Mutating a helical minibinder against a bacterial DGC domain-containing protein

The starting design was an 81-residue minibinder that laid its second helix across a largely hydrophobic face of a bacterial DGC domain-containing protein, with its fourth helix alongside. Every structure and effect described here was computed, not measured.

Target sequence: MKLGILPCQGACNVGNMTSKVALKYVDNEKINMVCALGLPLGIEKIIDMAKQNDKFIALNGCPMKCSSKALDKVGITGYEEIVLTSDFGIEKKQKLQ

Starting binder: GPARLTRADRRELRRMRRRARRARGDAGQLESLRETIHMAIHLEFGPERGRRRHRRRALRAIARDPELSPLARRQFAAAAQ

Predicted complex (target, then binder):
Amino acid sequence: MKLGILPCQGACNVGNMTSKVALKYVDNEKINMVCALGLPLGIEKIIDMAKQNDKFIALNGCPMKCSSKALDKVGITGYEEIVLTSDFGIEKKQKLQ
Amino acid sequence: GPARLTRADRRELRRMRRRARRARGDAGQLESLRETIHMAIHLEFGPERGRRRHRRRALRAIARDPELSPLARRQFAAAAQ
Repeated sequence: MKLGILPCQGACNVGNMTSKVALKYVDNEKINMVCALGLPLGIEKIIDMAKQNDKFIALNGCPMKCSSKALDKVGITGYEEIVLTSDFGIEKKQKLQ
Repeated sequence: GPARLTRADRRELRRMRRRARRARGDAGQLESLRETIHMAIHLEFGPERGRRRHRRRALRAIARDPELSPLARRQFAAAAQ
């Protein structure tokens, strides 16, 4: 099974946390990390690569759910959704930490 | 042993173990990744986040846990380095 992950990679603290966790803990030889901007920009090659994954984790920092929305936009459904503020009670701040 | 894991760490690890036992095949791989992320958030940004030696020791203990999937164990072993 091919697994994908999409950290939202946003500019706030919780967005930065999604990138940090994915980079440190996710085995990028086994798990495909998808380019966050390629999906909403409609870059065909990135969308095609993303659709080769059988399952996804959408790793969102805040309730805007940008990772989930990017997957929805290109027709990828059935992903597992994580939202750091909701699931872990982490406070969104503009400062990076 | 117990000195390496806090009560909160053990609670999250028990959660991971339960889910690993319930999941099989492809669903087990997805669940293992999901639980790895939950544990990673707890260790990096939870109550003990400033304690780097504690985090490394906890990661090593988790990486040796036979009730977790090989994928999870490999990810925690790499993160402990």

Binder Leu30, Leu33 and Ile37 rested mainly on the target's strands, while Ile41 and Phe45 reached its helices. At the margins, binder Arg34, Glu44 and Arg74 formed salt bridges with target Glu80, Lys24 and Asp27, respectively. Each candidate was made from, and compared with, the best design so far, called the reference.

1. The first candidate combined L30V, F45L and Q75A. Leu30 had touched target Leu3, Lys55, Ile57 and Glu80; Phe45, target Met17, Lys20 and Val21; and Gln75, target Tyr25 and Asp27. Introduced into the binder, these mutations severely compromised predicted affinity. No reliable pose emerged, perhaps because three contacting side chains shrank at once.

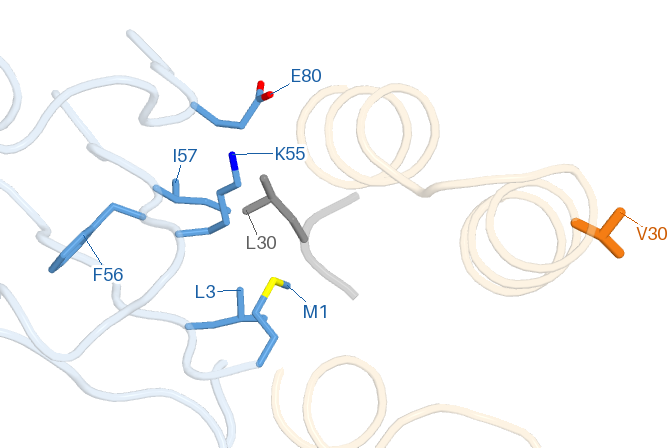
L30V overlaid on the reference pose near target Leu3, Lys55, Ile57 and Glu80, with the old side chain gray, the new one orange and target residues blue. Dashes in these pictures mark polar contacts in a single prediction; the text goes by what most predictions agree on, which may be fewer bonds.

2. R34H, I37V and R74K altered the salt-bridge partners of target Glu80 and Asp27, and an isoleucine lying on target Ile57, Leu59 and Ile82. The binder bearing them was predicted to engage the target about as tightly as the reference, which was retained. His34 packed against target Ile57, Glu80 and Ile82, Val37 met Tyr25 and Ile82, and Lys74 hydrogen-bonded to the Asp27 backbone. These contacts may have offset the lost bridges.

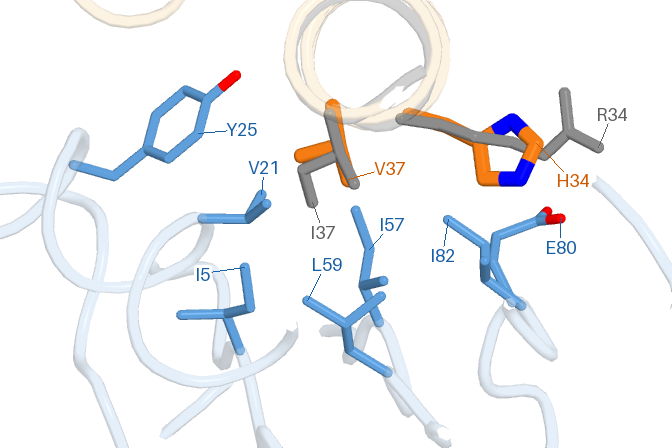
I37V and R34H among target Tyr25, Ile57, Glu80 and Ile82.

3. H38I replaced a histidine resting on target Phe88, and A79D an alanine against target Lys24 and Tyr25. Given these mutations, expected binding was greatly diminished. The binder found no dependable placement; burying a carboxylate or losing the contact between rings could have been responsible.

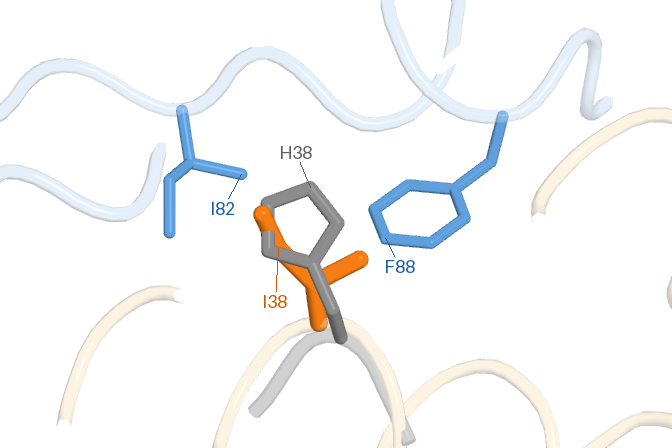
H38I beside target Ile82 and Phe88.

4. P47G and R52Y changed residues without steady target contacts, while R74A removed the arginine paired with target Asp27. Predicted binding afterward was weaker. Ala74 touched only target Asn28. Unlike lysine, it kept no hold on Asp27, a possible cause, although glycine may also have loosened the binder's loop.

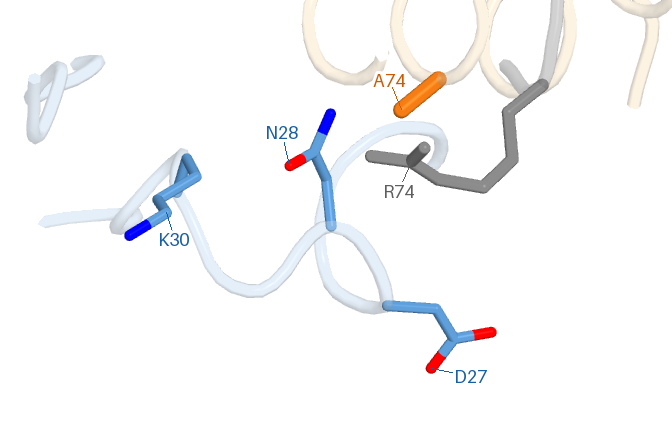
R74A near target Asp27, Asn28 and Lys30.

5. Q29R altered a residue grazing target Met1 and Leu3. With it came I41M, at a site against target Val21, Leu84 and Phe88, and F45V, against target Met17, Lys20 and Val21. Together they sharply lowered predicted affinity, leaving the pose uncertain. A flexible methionine beside a small valine may have filled this hydrophobic patch poorly.

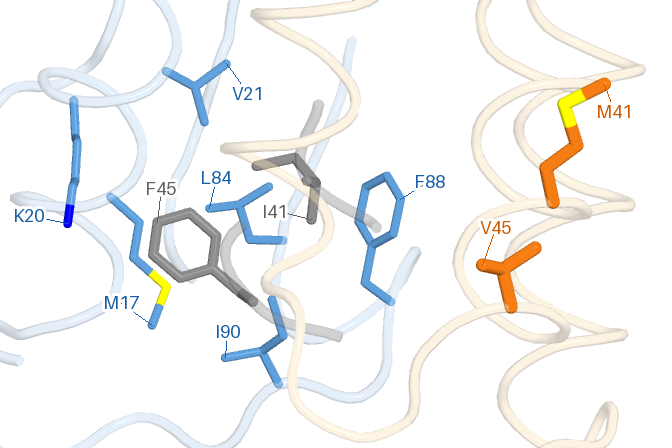
I41M and F45V overlaid on the reference pose near target Met17, Val21, Leu84 and Phe88.

6. T36S trimmed a threonine that only brushed target Tyr25, and E48D shortened a loop residue with no steady contact. This binder was predicted to engage more tightly and became the reference. The pose shifted: Ser36 packed against and hydrogen-bonded to target Tyr25, and binder Leu33 gained target Leu3 and Tyr25. Removing a methyl group plausibly let the helix settle closer, though neither mutation was tested alone.

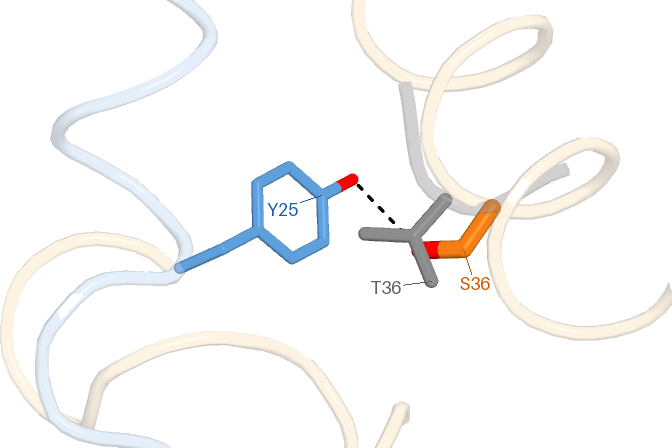
T36S beside target Tyr25.

7. D9E lay away from the interface, D26S changed a residue on target Met1, and F45M replaced the ring on target Met17, Lys20 and Val21. Given all three, expected binding was diminished. Ser26 still touched target Met1, while Met45 kept Met17 and reached Ile90. Binder Ser36 and Glu67 lost packing with target Tyr25, which may have contributed.

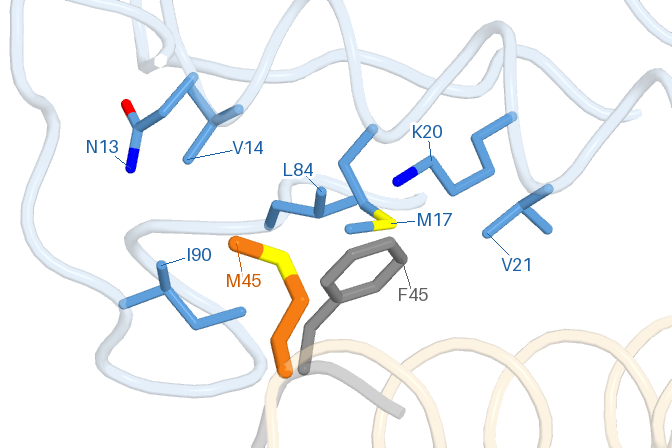
F45M among target Met17, Lys20, Val21 and Ile90.

8. L33Y and I41F put aromatic rings where Leu33 had met target Leu3, Tyr25, Ile31 and Ile57, and Ile41 had met target Val21, Leu84 and Phe88. R34K changed the partner of target Glu80. Computed binding was far weaker, with no credible pose. The rings may have been too bulky for these sites.

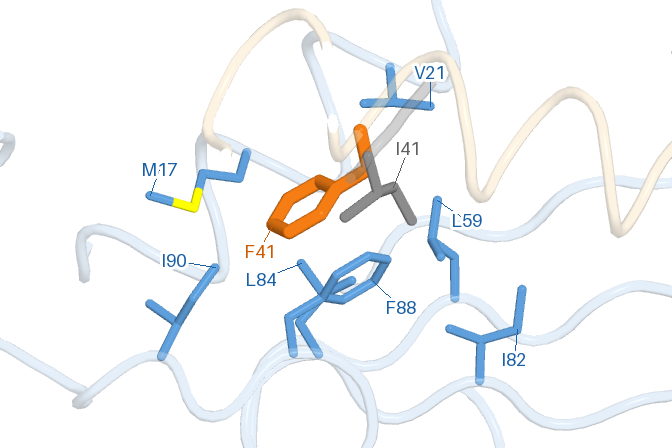
I41F among target Val21, Leu84 and Phe88.

9. D26S and F45M returned without D9E, again changing the residues on target Met1 and on Met17, Lys20 and Val21. The pair compromised predicted affinity, so D9E was not needed for a decline. Met45 again touched target Met17 and Ile90, and binder Glu67 and Leu68 lost target Tyr25. The two mutations' effects could not be separated.

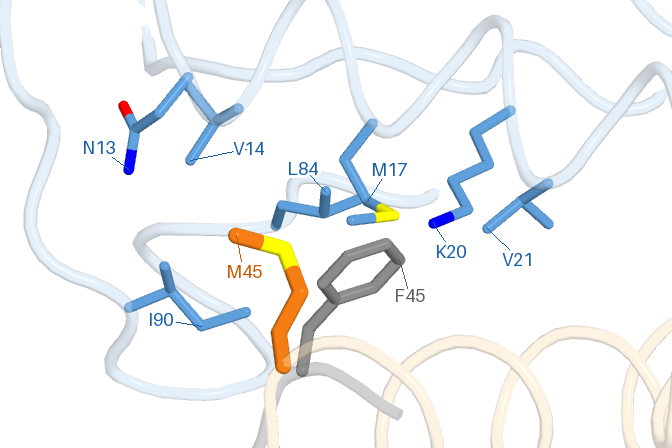
F45M near target Met17, Val21 and Ile90.

10. R34S and E44K replaced the salt-bridge partners of target Glu80 and Lys24. The resulting binder was predicted to engage far less tightly and had no trustworthy pose. Since position 34 had earlier accepted histidine, repulsion between Lys44 and target Lys24 was the likelier cause, although serine also offered little packing.

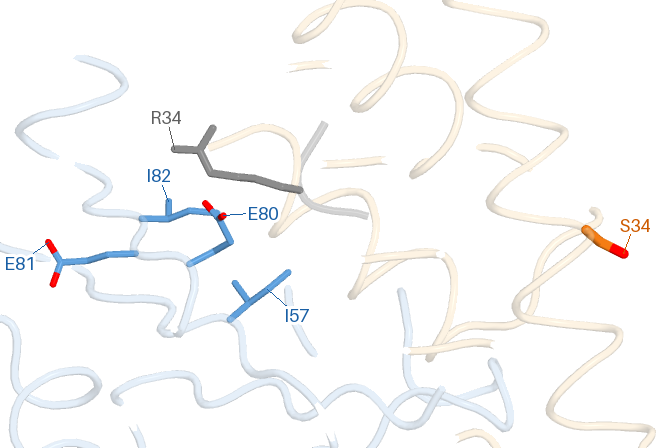
R34S overlaid on the reference pose near target Ile57, Glu80 and Ile82.

11. H42Y changed a residue on target Phe88, E44M the partner of target Lys24, and E67D a loop residue touching target Tyr25 and Asn28. With these, expected binding was diminished. Tyr42 stayed on target Phe88 and Met44 packed against Lys20, Val21 and Lys24, but Asp67 made no steady contact. The added packing apparently did not repay the lost polar interactions.

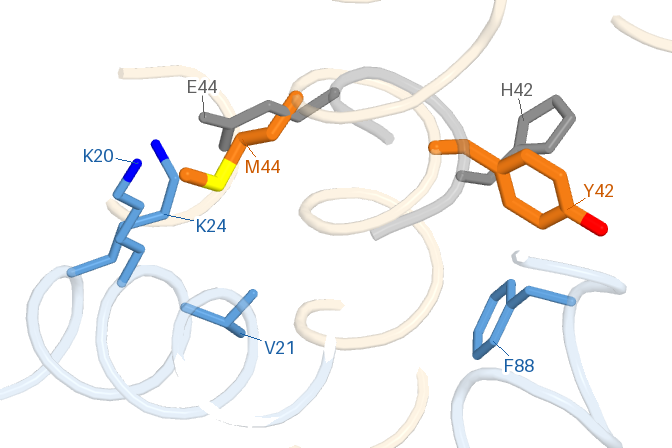
E44M and H42Y with target Lys20, Val21, Lys24 and Phe88.

12. D26L, A40L and A72M placed larger hydrophobic side chains at sites that had touched target Met1, skimmed Lys24 and Tyr25, and packed on Lys24, respectively. Predicted binding was much weaker, and no convincing complex formed. The alanines may have occupied gaps too narrow for their replacements.

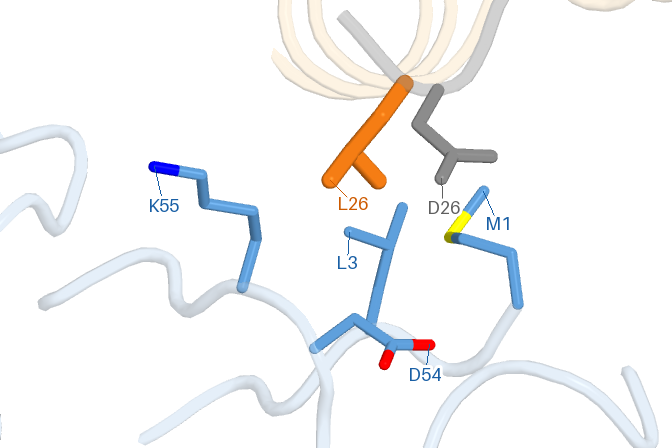
D26L near target Met1, Leu3, Asp54 and Lys55.

13. I41L reshaped the side chain against target Val21, Leu84 and Phe88, and F76M replaced a ring on target Lys24. Introduced together, they badly compromised predicted affinity and left the pose unresolved. Methionine and phenylalanine at 41 had accompanied similar losses, suggesting that isoleucine's shape mattered, although it was never changed alone.

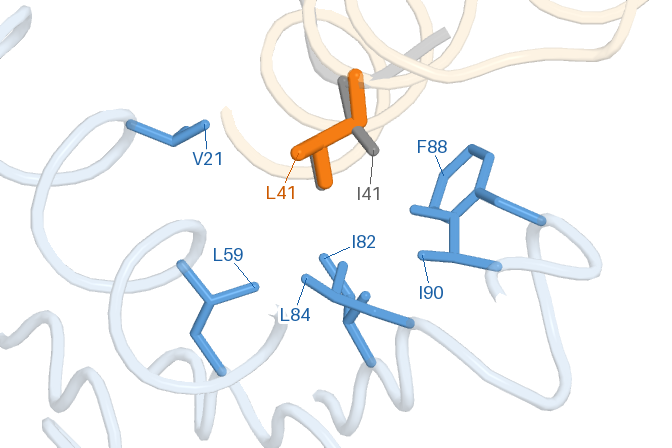
I41L among target Val21, Leu84 and Phe88.

14. F45M, again replacing the ring on target Met17, Lys20 and Val21, was combined with R55I and L71E, at sites then lacking steady contacts. This binder was predicted to engage more tightly and became the reference. Met45 now packed against target Phe88 and Ile90, Glu71 hydrogen-bonded to target Asn28, and binder Ala40 gained target Val21 and Lys24. The effect of Met45 seemed to depend on its companions, so the gain could not be assigned to it alone.

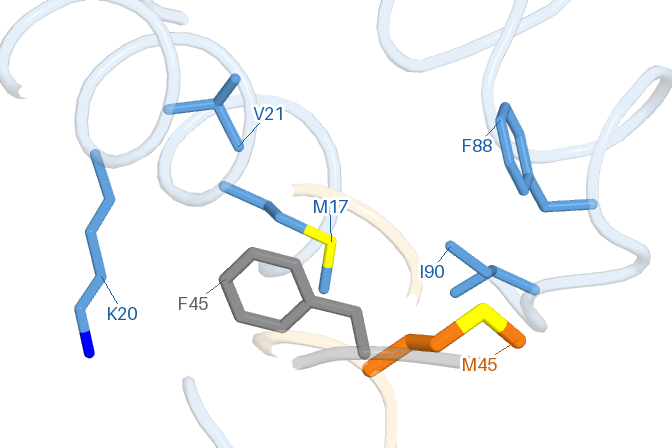
F45M with target Met17, Val21, Phe88 and Ile90.

15. H38Y, A40P and A78I changed residues lying against target Phe88, Val21 and Lys24, and Tyr25, respectively. Given these, expected binding fell steeply, with no settled pose. Proline probably disrupted the main binding helix, and the two larger side chains may have added crowding.

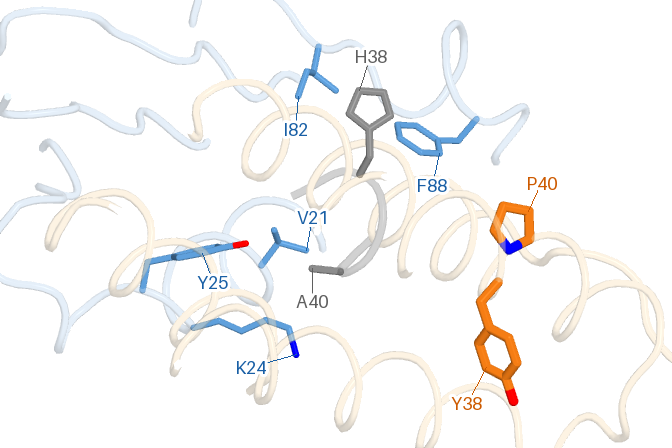
H38Y and A40P overlaid on the reference pose near target Val21, Lys24, Tyr25 and Phe88.

16. Q29E changed a residue on target Met1, while L13I and E35L changed residues without steady contacts. Predicted binding was stronger, and this candidate became the reference. Glu29 formed a salt bridge with target Lys30, and binder Arg74 no longer lay close to that lysine. Better charge pairing was a plausible reason, though the other two mutations could have acted through the fold.

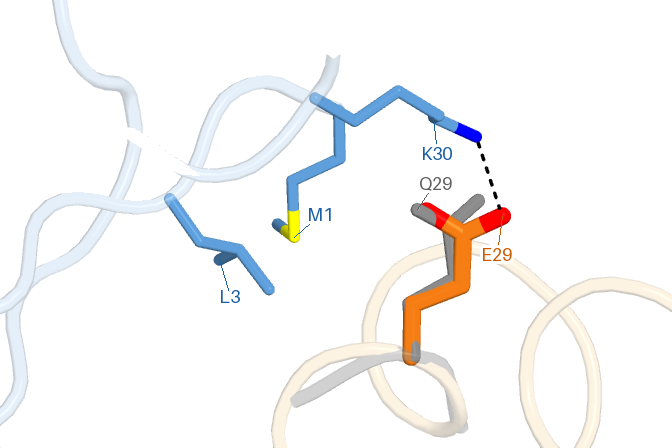
Q29E near target Met1, Leu3 and Lys30.

17. H42M replaced a histidine on target Phe88, and E71W the glutamate hydrogen-bonded to target Asn28. With both introduced, predicted affinity was roughly conserved, and the reference stood. Trp71 packed against target Leu3, Asn28, Lys30 and Ile31, whereas Met42 scarcely reached Phe88. Gains and losses may have cancelled.

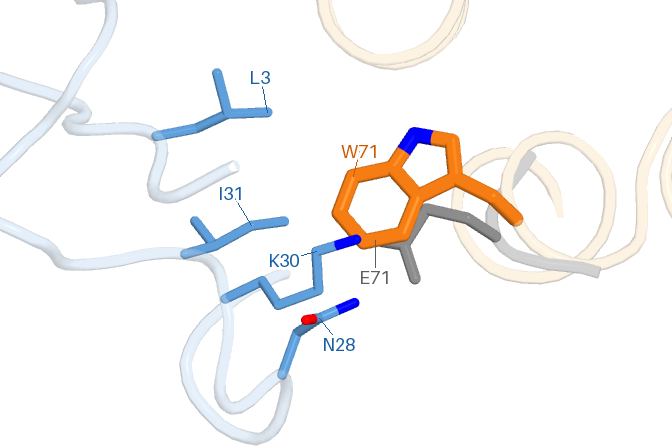
E71W among target Leu3, Asn28, Lys30 and Ile31.

The best design was candidate 16, carrying L13I, Q29E, E35L, T36S, F45M, E48D, R55I and L71E. It had a confidently modelled interface and was predicted to bind far better than the starting design.

Final binder: GPARLTRADRREIRRMRRRARRARGDAGELESLRLSIHMAIHLEMGPDRGRRRHIRRALRAIARDPELSPEARRQFAAAAQ

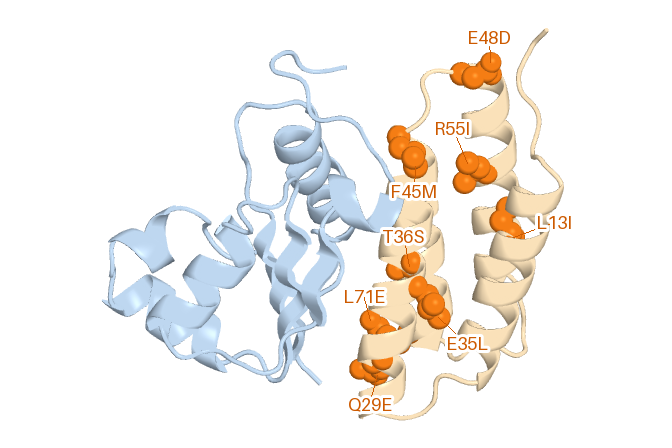
The final complex, with the target pale blue, the binder pale orange and side chains that differ from the start as orange spheres.

The predictions favored a helix presenting well-fitted aliphatic side chains: Leu30 and Leu33 over target Leu3 and Ile57, Ile37 or perhaps valine near target Tyr25, and Ile41 against target Val21, Leu84 and Phe88. Binder His38 and His42 also rested on Phe88, and Met45 suited the adjoining Ile90 in the right company. Small residues were favored near target Lys24 and Tyr25, notably Ala40 and the hydrogen-bonding Ser36. At the rim, the preferred designs offered glutamates at 29 and 44 to target Lys30 and Lys24, and another at 71 to Asn28.

The predictions argued against extra bulk at 33 or 40, replacing Ile41, a positive charge at 44, and proline within the binding helix. Because mutations always came in groups, each of these preferences remained an inference.